Substitutions in a minibinder against the N-terminal domain of DsbD, round by round

The target is the N-terminal domain of the thiol:disulfide interchange protein DsbD, from Gammaproteobacteria.

Target sequence: MIVRVLCMSFSKLLVFSWMMSMVLPTVGELVATPSKSLLKADKSVIPPVDVAFQLSLEKTSDFIEVRWLIAPSCYLYKEKLAFSLDIVESDIPVAVPHYDDFFGEVEVYFDELVVRLPLTSKNRLEEELIVSFQGCSKLGFCYPQQRRTFNF

Starting binder: GFNYEYEYFPMSESEFREFFRRNRRIFRKRRREQGGEDDEDDEEIMRAFEEQLREMYERWMEQMRRRRQ

Computed backbone of the complex, before any changes:
Amino acid sequence: MIVRVLCMSFSKLLVFSWMMSMVLPTVGELVATPSKSLLKADKSVIPPVDVAFQLSLEKTSDFIEVRWLIAPSCYLYKEKLAFSLDIVESDIPVAVPHYDDFFGEVEVYFDELVVRLPLTSKNRLEEELIVSFQGCSKLGFCYPQQRRTFNF
Amino acid sequence: GFNYEYEYFPMSESEFREFFRRNRRIFRKRRREQGGEDDEDDEEIMRAFEEQLREMYERWMEQMRRRRQ
């Protein structure tokens, strides 16, 4: 929430530090903040949970579409999905069998998951949707169960 | 309605430690199977993951506190 609107616009100056001679006013150091220690730590190994599972939601007149983009190194458990709206099993896509050391034999999703929650007269007036999910990295890290609240 | 097999407890400090220990154990097992022995990168990865878990735990605890108000 803090607005640190510093310096996204400096990228165009990085390319010519050699051609402008060595007197360039250290523009490279201003952009070097994300490169040194962060490059040593391989972020693709343990992405932040919101990067690993990018959740988005779209409401139409007939349904709410809940969508996860799932990082290539990660997967989501079918059995850990939960929604604050009433649904039936057929609303949840078919998953693939998988084995891991955390829960044994499970059913999971890779790459993308789309769940469409039908809007009925019963649930059409709700102004809030709570979505719960859990996923892991194929490298052997599991994130805690996540909960997200959407307000309409 | 949702059906949960377990209530989602707020993660106590001991539960957080156990969750992290399980993750560390499984990660180390796989690294050992790949021939890794003494790897400073592995320790840094585990420390980064532990920090992520701690931040999630603190956010969870704050959410629980706000629910009481």

Every structure here is a model, and every verdict on binding is a prediction drawn from how well the modelled interface scored, not a laboratory measurement.

Round 1 changed the binder's arginine 67 to tryptophan, near the end of its second helix. Predicted binding was unchanged, and the starting design stayed the incumbent. Arg67 had sat close to the target's Arg147, two like charges with nothing to gain from each other. Trp67 removed that clash of charge but found no lasting contact of its own, which may be why nothing was won. The pose also shifted.

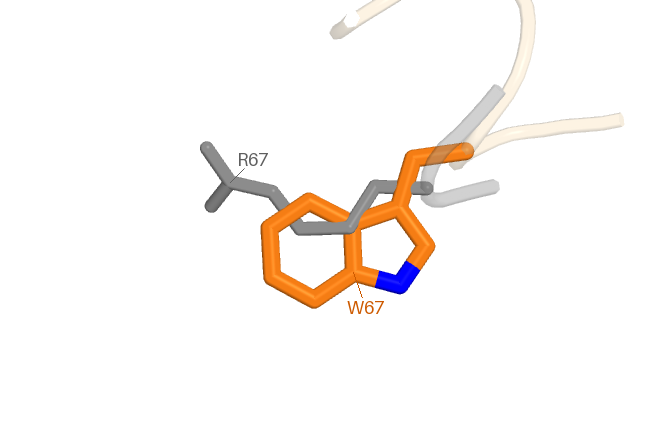
Arginine 67 to tryptophan, with the old side chain in gray (old binder laid onto the new pose) and the new one in orange; target residues would be blue, but none is close enough to be drawn. Only one of the repeated predictions is pictured each time, with dashes for its possible hydrogen bonds; some don't hold up in repeat predictions, and the text doesn't count them.

Round 2 paired two substitutions in the first helix: asparagine 23 to leucine and isoleucine 26 to histidine. Predicted binding was greatly reduced, so the incumbent stood. Asn23 had packed against the target's Phe102 and Phe141, and its side chain had hydrogen-bonded to the backbone of Cys142; Ile26 had rested on Asp101 and Phe102. The variant could not be placed with confidence, so its new contacts can't be read. Leucine cannot make the hydrogen bond that Asn23 made, a likely part of the cost, though the pair was never separated.

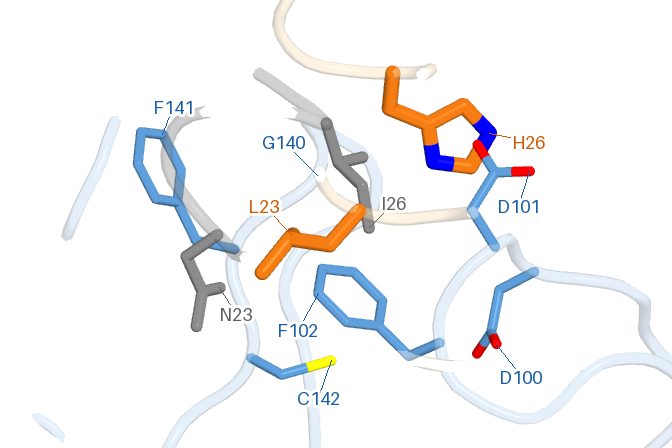
Asparagine 23 to leucine and isoleucine 26 to histidine, the variant laid onto the earlier design's pose, near target residues Phe102, Phe141 and Cys142.

In round 3 the first helix took arginine 22 to phenylalanine together with phenylalanine 27 to methionine. Predicted binding was reduced, and the incumbent was kept. Arg22 had packed on the target's Phe102 and hydrogen-bonded to that residue's backbone; Phe22 kept the packing only. Met27 lost the steady contact Phe27 had made with Phe141, and Ile45 elsewhere in the binder let go of Ile46. Losing a side chain able to hydrogen-bond probably hurt, but the two changes can't be told apart.

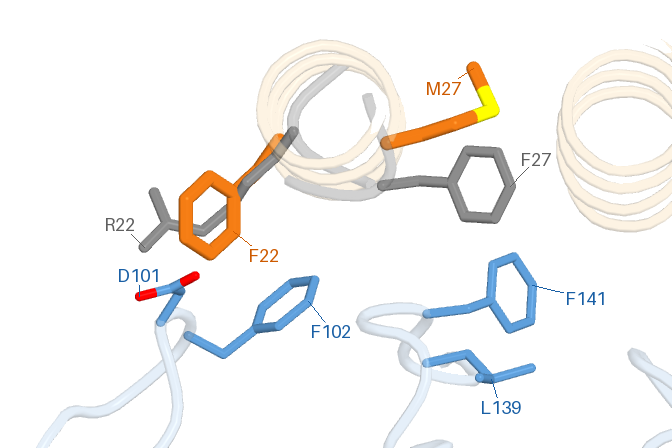
Arginine 22 to phenylalanine and phenylalanine 27 to methionine, with target residues Asp101, Phe102, Leu139 and Phe141.

Round 4 replaced phenylalanine 2 with histidine, in the loop at the binder's start. The prediction came out unchanged, and the incumbent remained in place. Neither side chain held a steady contact with the target, which fits the flat result. The pose did shift, bringing binder Gln52 onto Pro48 and binder Arg59 into a salt bridge with Asp50, yet without a predicted benefit.

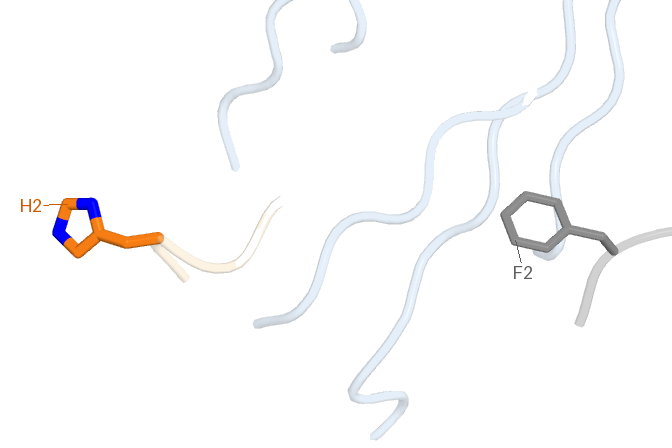
Phenylalanine 2 to histidine, the old binder laid onto the new pose, with no target residue close enough to be drawn.

Round 5 turned to the second helix, with phenylalanine 49 to lysine alone. Predicted binding was reduced; the incumbent held. Phe49 had packed on the target's Ile46 and Phe141, while Lys49 kept only Ile46. A charged side chain is probably a poor match for these two greasy neighbours. Other contacts were reshuffled: the binder's Leu53 moved from Pro144 to Phe141 and Trp60 reached Pro144, but Phe27 and Ile45 lost their hold on Phe141 and Ile46 respectively.

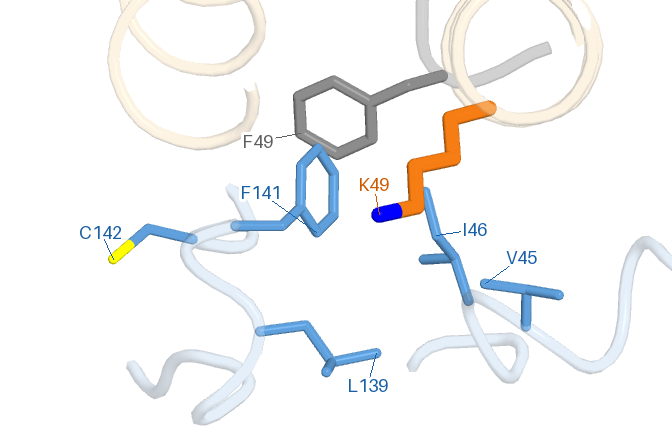
Phenylalanine 49 to lysine, with target residues Val45, Ile46, Leu139, Phe141 and Cys142.

Round 6 joined tyrosine 4 to aspartate, in the first strand, with methionine 46 to arginine, in the second helix. This time predicted binding was greatly reduced, leaving the incumbent as it was. The earlier contacts offer little explanation: Tyr4 had no steady partner, and Met46 only grazed Phe141. With no trustworthy placement for the variant, the cause stays open, as does each change's share of it.

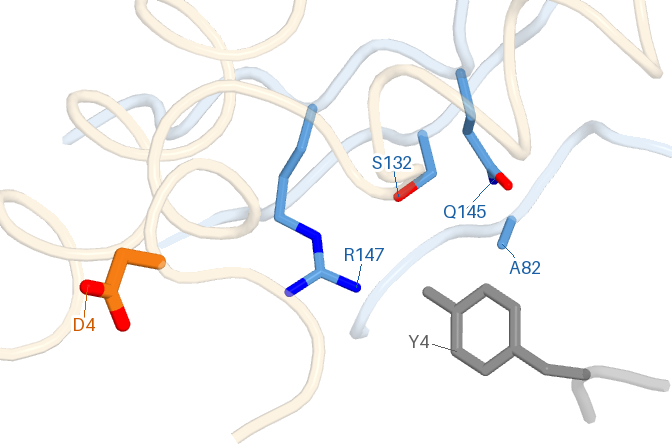
Tyrosine 4 to aspartate, the variant laid onto the earlier design's pose, near target residues Ala82, Ser132, Gln145 and Arg147.

Round 7 changed phenylalanine 9 to alanine, in the loop just after the first strand. Predicted binding was greatly improved, and this design became the incumbent, carrying Ala9 forward. Phe9 had made no steady contact. Ala9 packed on the target's Gln145 and paired with it backbone to backbone, perhaps because the smaller side chain let the two chains come closer. The pose shifted too: Tyr8 gained Gln146, Ile45 traded Ile46 for Leu139, and Gln52 gave up a hydrogen bond to the backbone of Ile46 while picking up Pro47. Since this was a single substitution, the gain belongs to it.

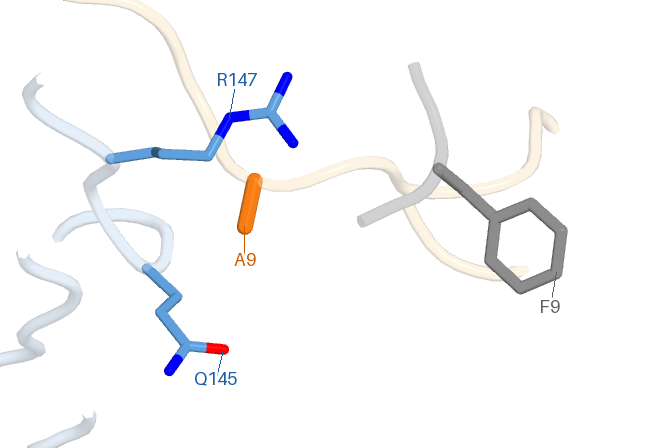
Phenylalanine 9 to alanine, the old binder laid onto the new pose, with target residues Gln145 and Arg147.

Round 8 combined glutamate 7 to lysine, in the first strand, with phenylalanine 49 to isoleucine, in the second helix. Predicted binding was greatly reduced, and the Ala9 design stayed the incumbent. Glu7 had formed a salt bridge with the target's Arg147 as well as a backbone pairing; Phe49 had covered Ile46 and Phe141. No reliable pose emerged for the variant. Lysine would set positive charge against Arg147, a plausible reason for the drop, but the change at 49 may have contributed.

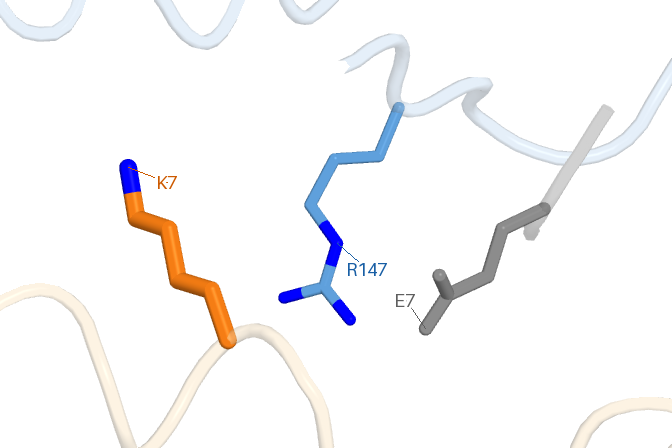
Glutamate 7 to lysine, the variant laid onto the earlier design's pose, with target residue Arg147.

Round 9 brought tyrosine 8 to phenylalanine, in the first strand, and methionine 56 to alanine, in the second helix. The prediction was greatly reduced binding, and the incumbent did not change. Phe8 held Pro144 but dropped Gln146, while Ala56 lost both of Met56's partners, Phe141 and Pro144. Alanine is probably too short to fill methionine's place, though the round does not isolate it. Nearby, binder Gln52 came away from Ile46 and Pro47, and binder Glu33 drew near Asp101, a like charge.

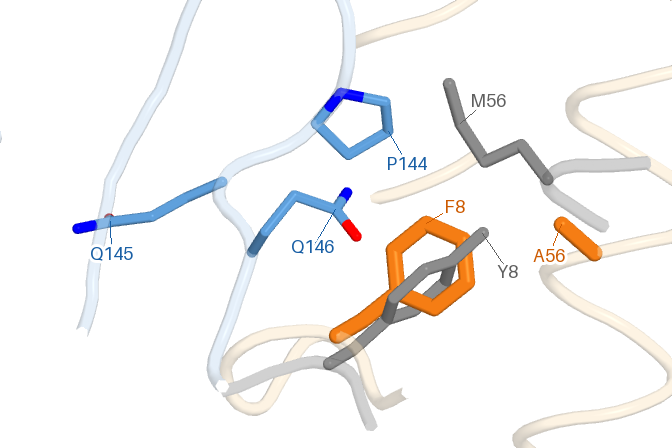
Tyrosine 8 to phenylalanine and methionine 56 to alanine, the old binder laid onto the new pose, with target residues Pro144, Gln145 and Gln146.

Round 10 tested glutamine 52 to methionine, in the second helix, on its own. Predicted binding was reduced, and the incumbent stayed. Gln52 had touched Ile46, Pro47 and Phe141; Met52 kept the first and last but not Pro47. Binder Ile45 also lost Leu139 and Met56 lost Phe141, despite new contacts from Ile26 and Phe27 around Gly140 and Leu139. The spot may favor a polar, uncharged side chain over a purely greasy one.

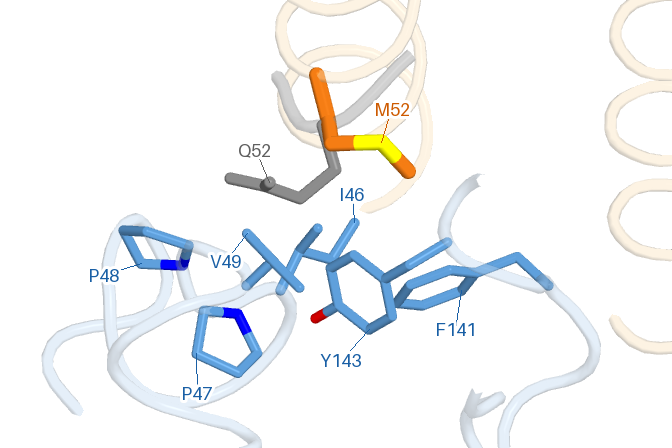
Glutamine 52 to methionine, with target residues Ile46, Pro47, Pro48, Val49, Phe141 and Tyr143.

Round 11 put phenylalanine 19 to valine, in the first helix, alongside glutamate 44 to lysine, in the second. Predicted binding was greatly reduced, so the incumbent carried on. Phe19 had packed on Cys142, Tyr143 and Pro144. Val19 kept Pro144 and met Phe102, but lost the other two. Glu44 had only brushed the target's Lys40, and Lys44 had no steady contact. Valine may be too small here, and a lysine facing Lys40 is unpromising; which mattered more is unknown.

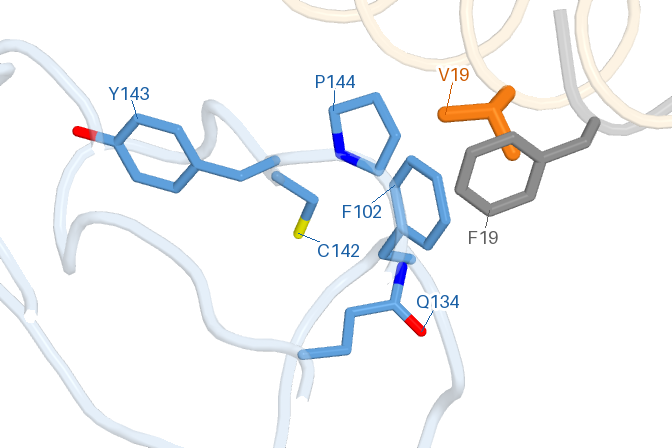
Phenylalanine 19 to valine, with target residues Phe102, Gln134, Cys142, Tyr143 and Pro144.

Round 12 made phenylalanine 2 methionine and phenylalanine 49 leucine. Predicted binding was reduced, and the incumbent was retained. In the incumbent Phe2 packed on the target's Phe150; Met2 moved to Phe152. Leu49 kept both Ile46 and Phe141, so the direct contacts do not explain the loss. Ile45 did lose Leu139, and Gln52 exchanged Pro47 for a hydrogen bond to the backbone of Ile46. Neither change can be blamed alone.

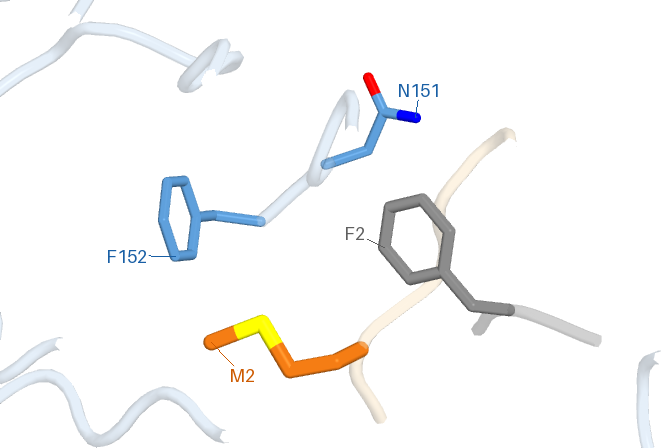
Phenylalanine 2 to methionine, the old binder laid onto the new pose, with target residues Asn151 and Phe152.

Round 13 joined tyrosine 4 to lysine, in the first strand, with isoleucine 26 to tryptophan, in the first helix. Predicted binding was greatly reduced, with the incumbent unmoved. Yet contacts had multiplied: Lys4 packed on Arg148, and Trp26 spread from Asp101 and Phe102 to Asp100, Cys136, Gly140, Phe141 and Cys142. Meanwhile Asn23 lost Phe102 and Gln52 lost Ile46. The bulk of tryptophan may have disturbed its neighbours, and a longer contact list clearly did not mean a better prediction.

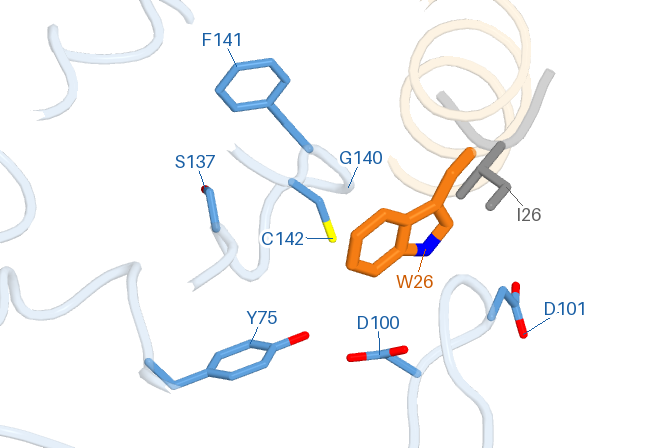
Isoleucine 26 to tryptophan, with target residues including Asp101, Gly140, Phe141 and Cys142.

Round 14 combined phenylalanine 19 to leucine, in the first helix, with alanine 48 to serine, in the second. Predicted binding was improved, and both substitutions went forward in a new incumbent, alongside Ala9. Leu19 touched only Pro144, fewer partners than Phe19 had. Ser48, where alanine had merely skimmed Ile46, packed on Val45 and Ile46 and hydrogen-bonded to the backbone of Ile46. That added bond is a reasonable candidate for the gain, but the pair was not split.

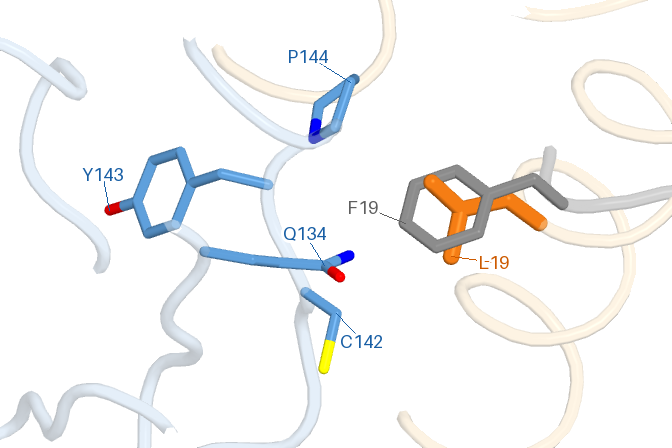
Phenylalanine 19 to leucine, with target residues Gln134, Cys142, Tyr143 and Pro144.

Round 15 tried asparagine 23 to leucine with glutamine 52 to arginine. Predicted binding was greatly reduced, and the incumbent stayed. Asn23 had packed on Phe141 and hydrogen-bonded to the backbone of Cys142; Gln52 had covered Ile46, Pro47 and Phe141. The model gave no dependable pose to compare. Leucine's inability to replace the hydrogen bond is again a likely factor, with arginine's charge a possible second.

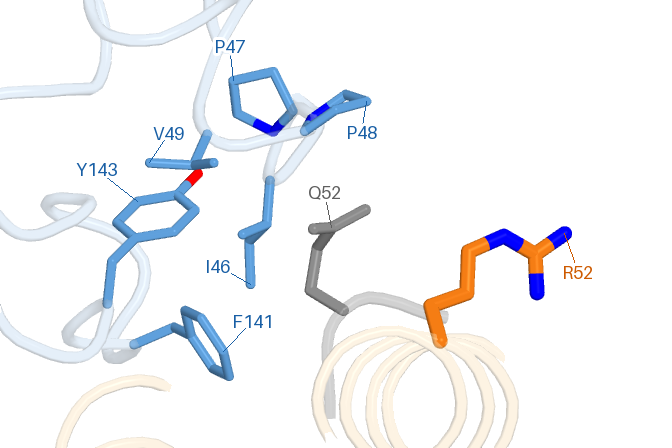
Glutamine 52 to arginine, the variant laid onto the earlier design's pose, with target residues including Ile46, Pro47 and Phe141.

Round 16 changed glutamate 5 to lysine, in the first strand. Predicted binding was unchanged, and the incumbent was kept. Both residues paired with the target's Thr149 through their backbones. Because that pairing does not use the side chain, the swap of charge probably had little to act on.

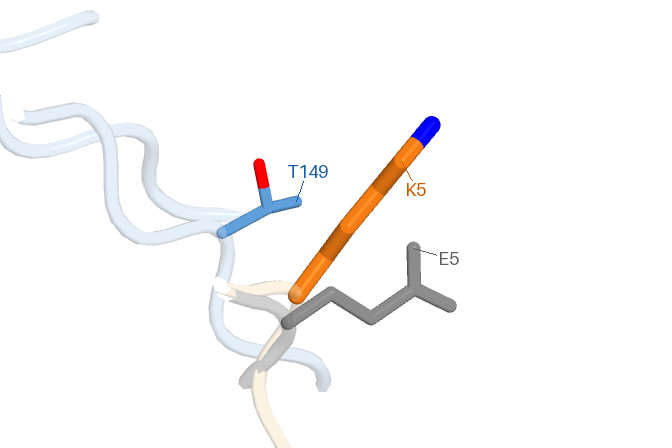
Glutamate 5 to lysine, with target residue Thr149.

The best design overall was therefore the one from round 14, with alanine 9, leucine 19 and serine 48. Its predicted binding was greatly improved over the starting design.

Final binder: GFNYEYEYAPMSESEFRELFRRNRRIFRKRRREQGGEDDEDDEEIMRSFEEQLREMYERWMEQMRRRRQ

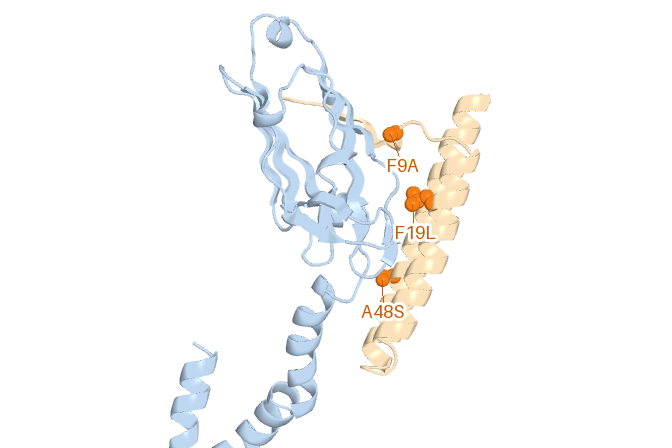
The whole final complex, with the target in pale blue, the binder in pale orange and the side chains that differ from the start shown as orange spheres.

What the predictions favor is a binder that meets this target in two ways. The first is a strand running along the target's edge: in the final model, binder residues 3, 5, 7 and 9 pair by backbone with Asn151, Thr149, Arg147 and Gln145. Alanine at 9 is the clearest single gain. Position 5 tolerated a reversed charge, while position 7 seems best left as glutamate facing Arg147, though its lysine variant was tested only in company.

The second is a pair of helices over Ile46, Phe141 and Pro144. Phe49 is worth keeping: lysine there did worse by itself, and isoleucine and leucine did worse in pairs. Gln52 did better than methionine, and probably than arginine. Met56 looks useful for its length, and leucine at 19 looks better than valine, both with the doubt that paired changes bring. Polar side chains that reach the target's backbone also seem valuable: Arg22 to Phe102, Asn23 to Cys142 and Ser48 to Ile46. Replacing Asn23 with leucine failed to help in either pairing tried.

The things to avoid are positive charge against the greasy patch, like charges face to face, and bulk added at position 26 merely to collect contacts. Position 67 appears to matter little, and position 2 accepted histidine in the starting design without a predicted change.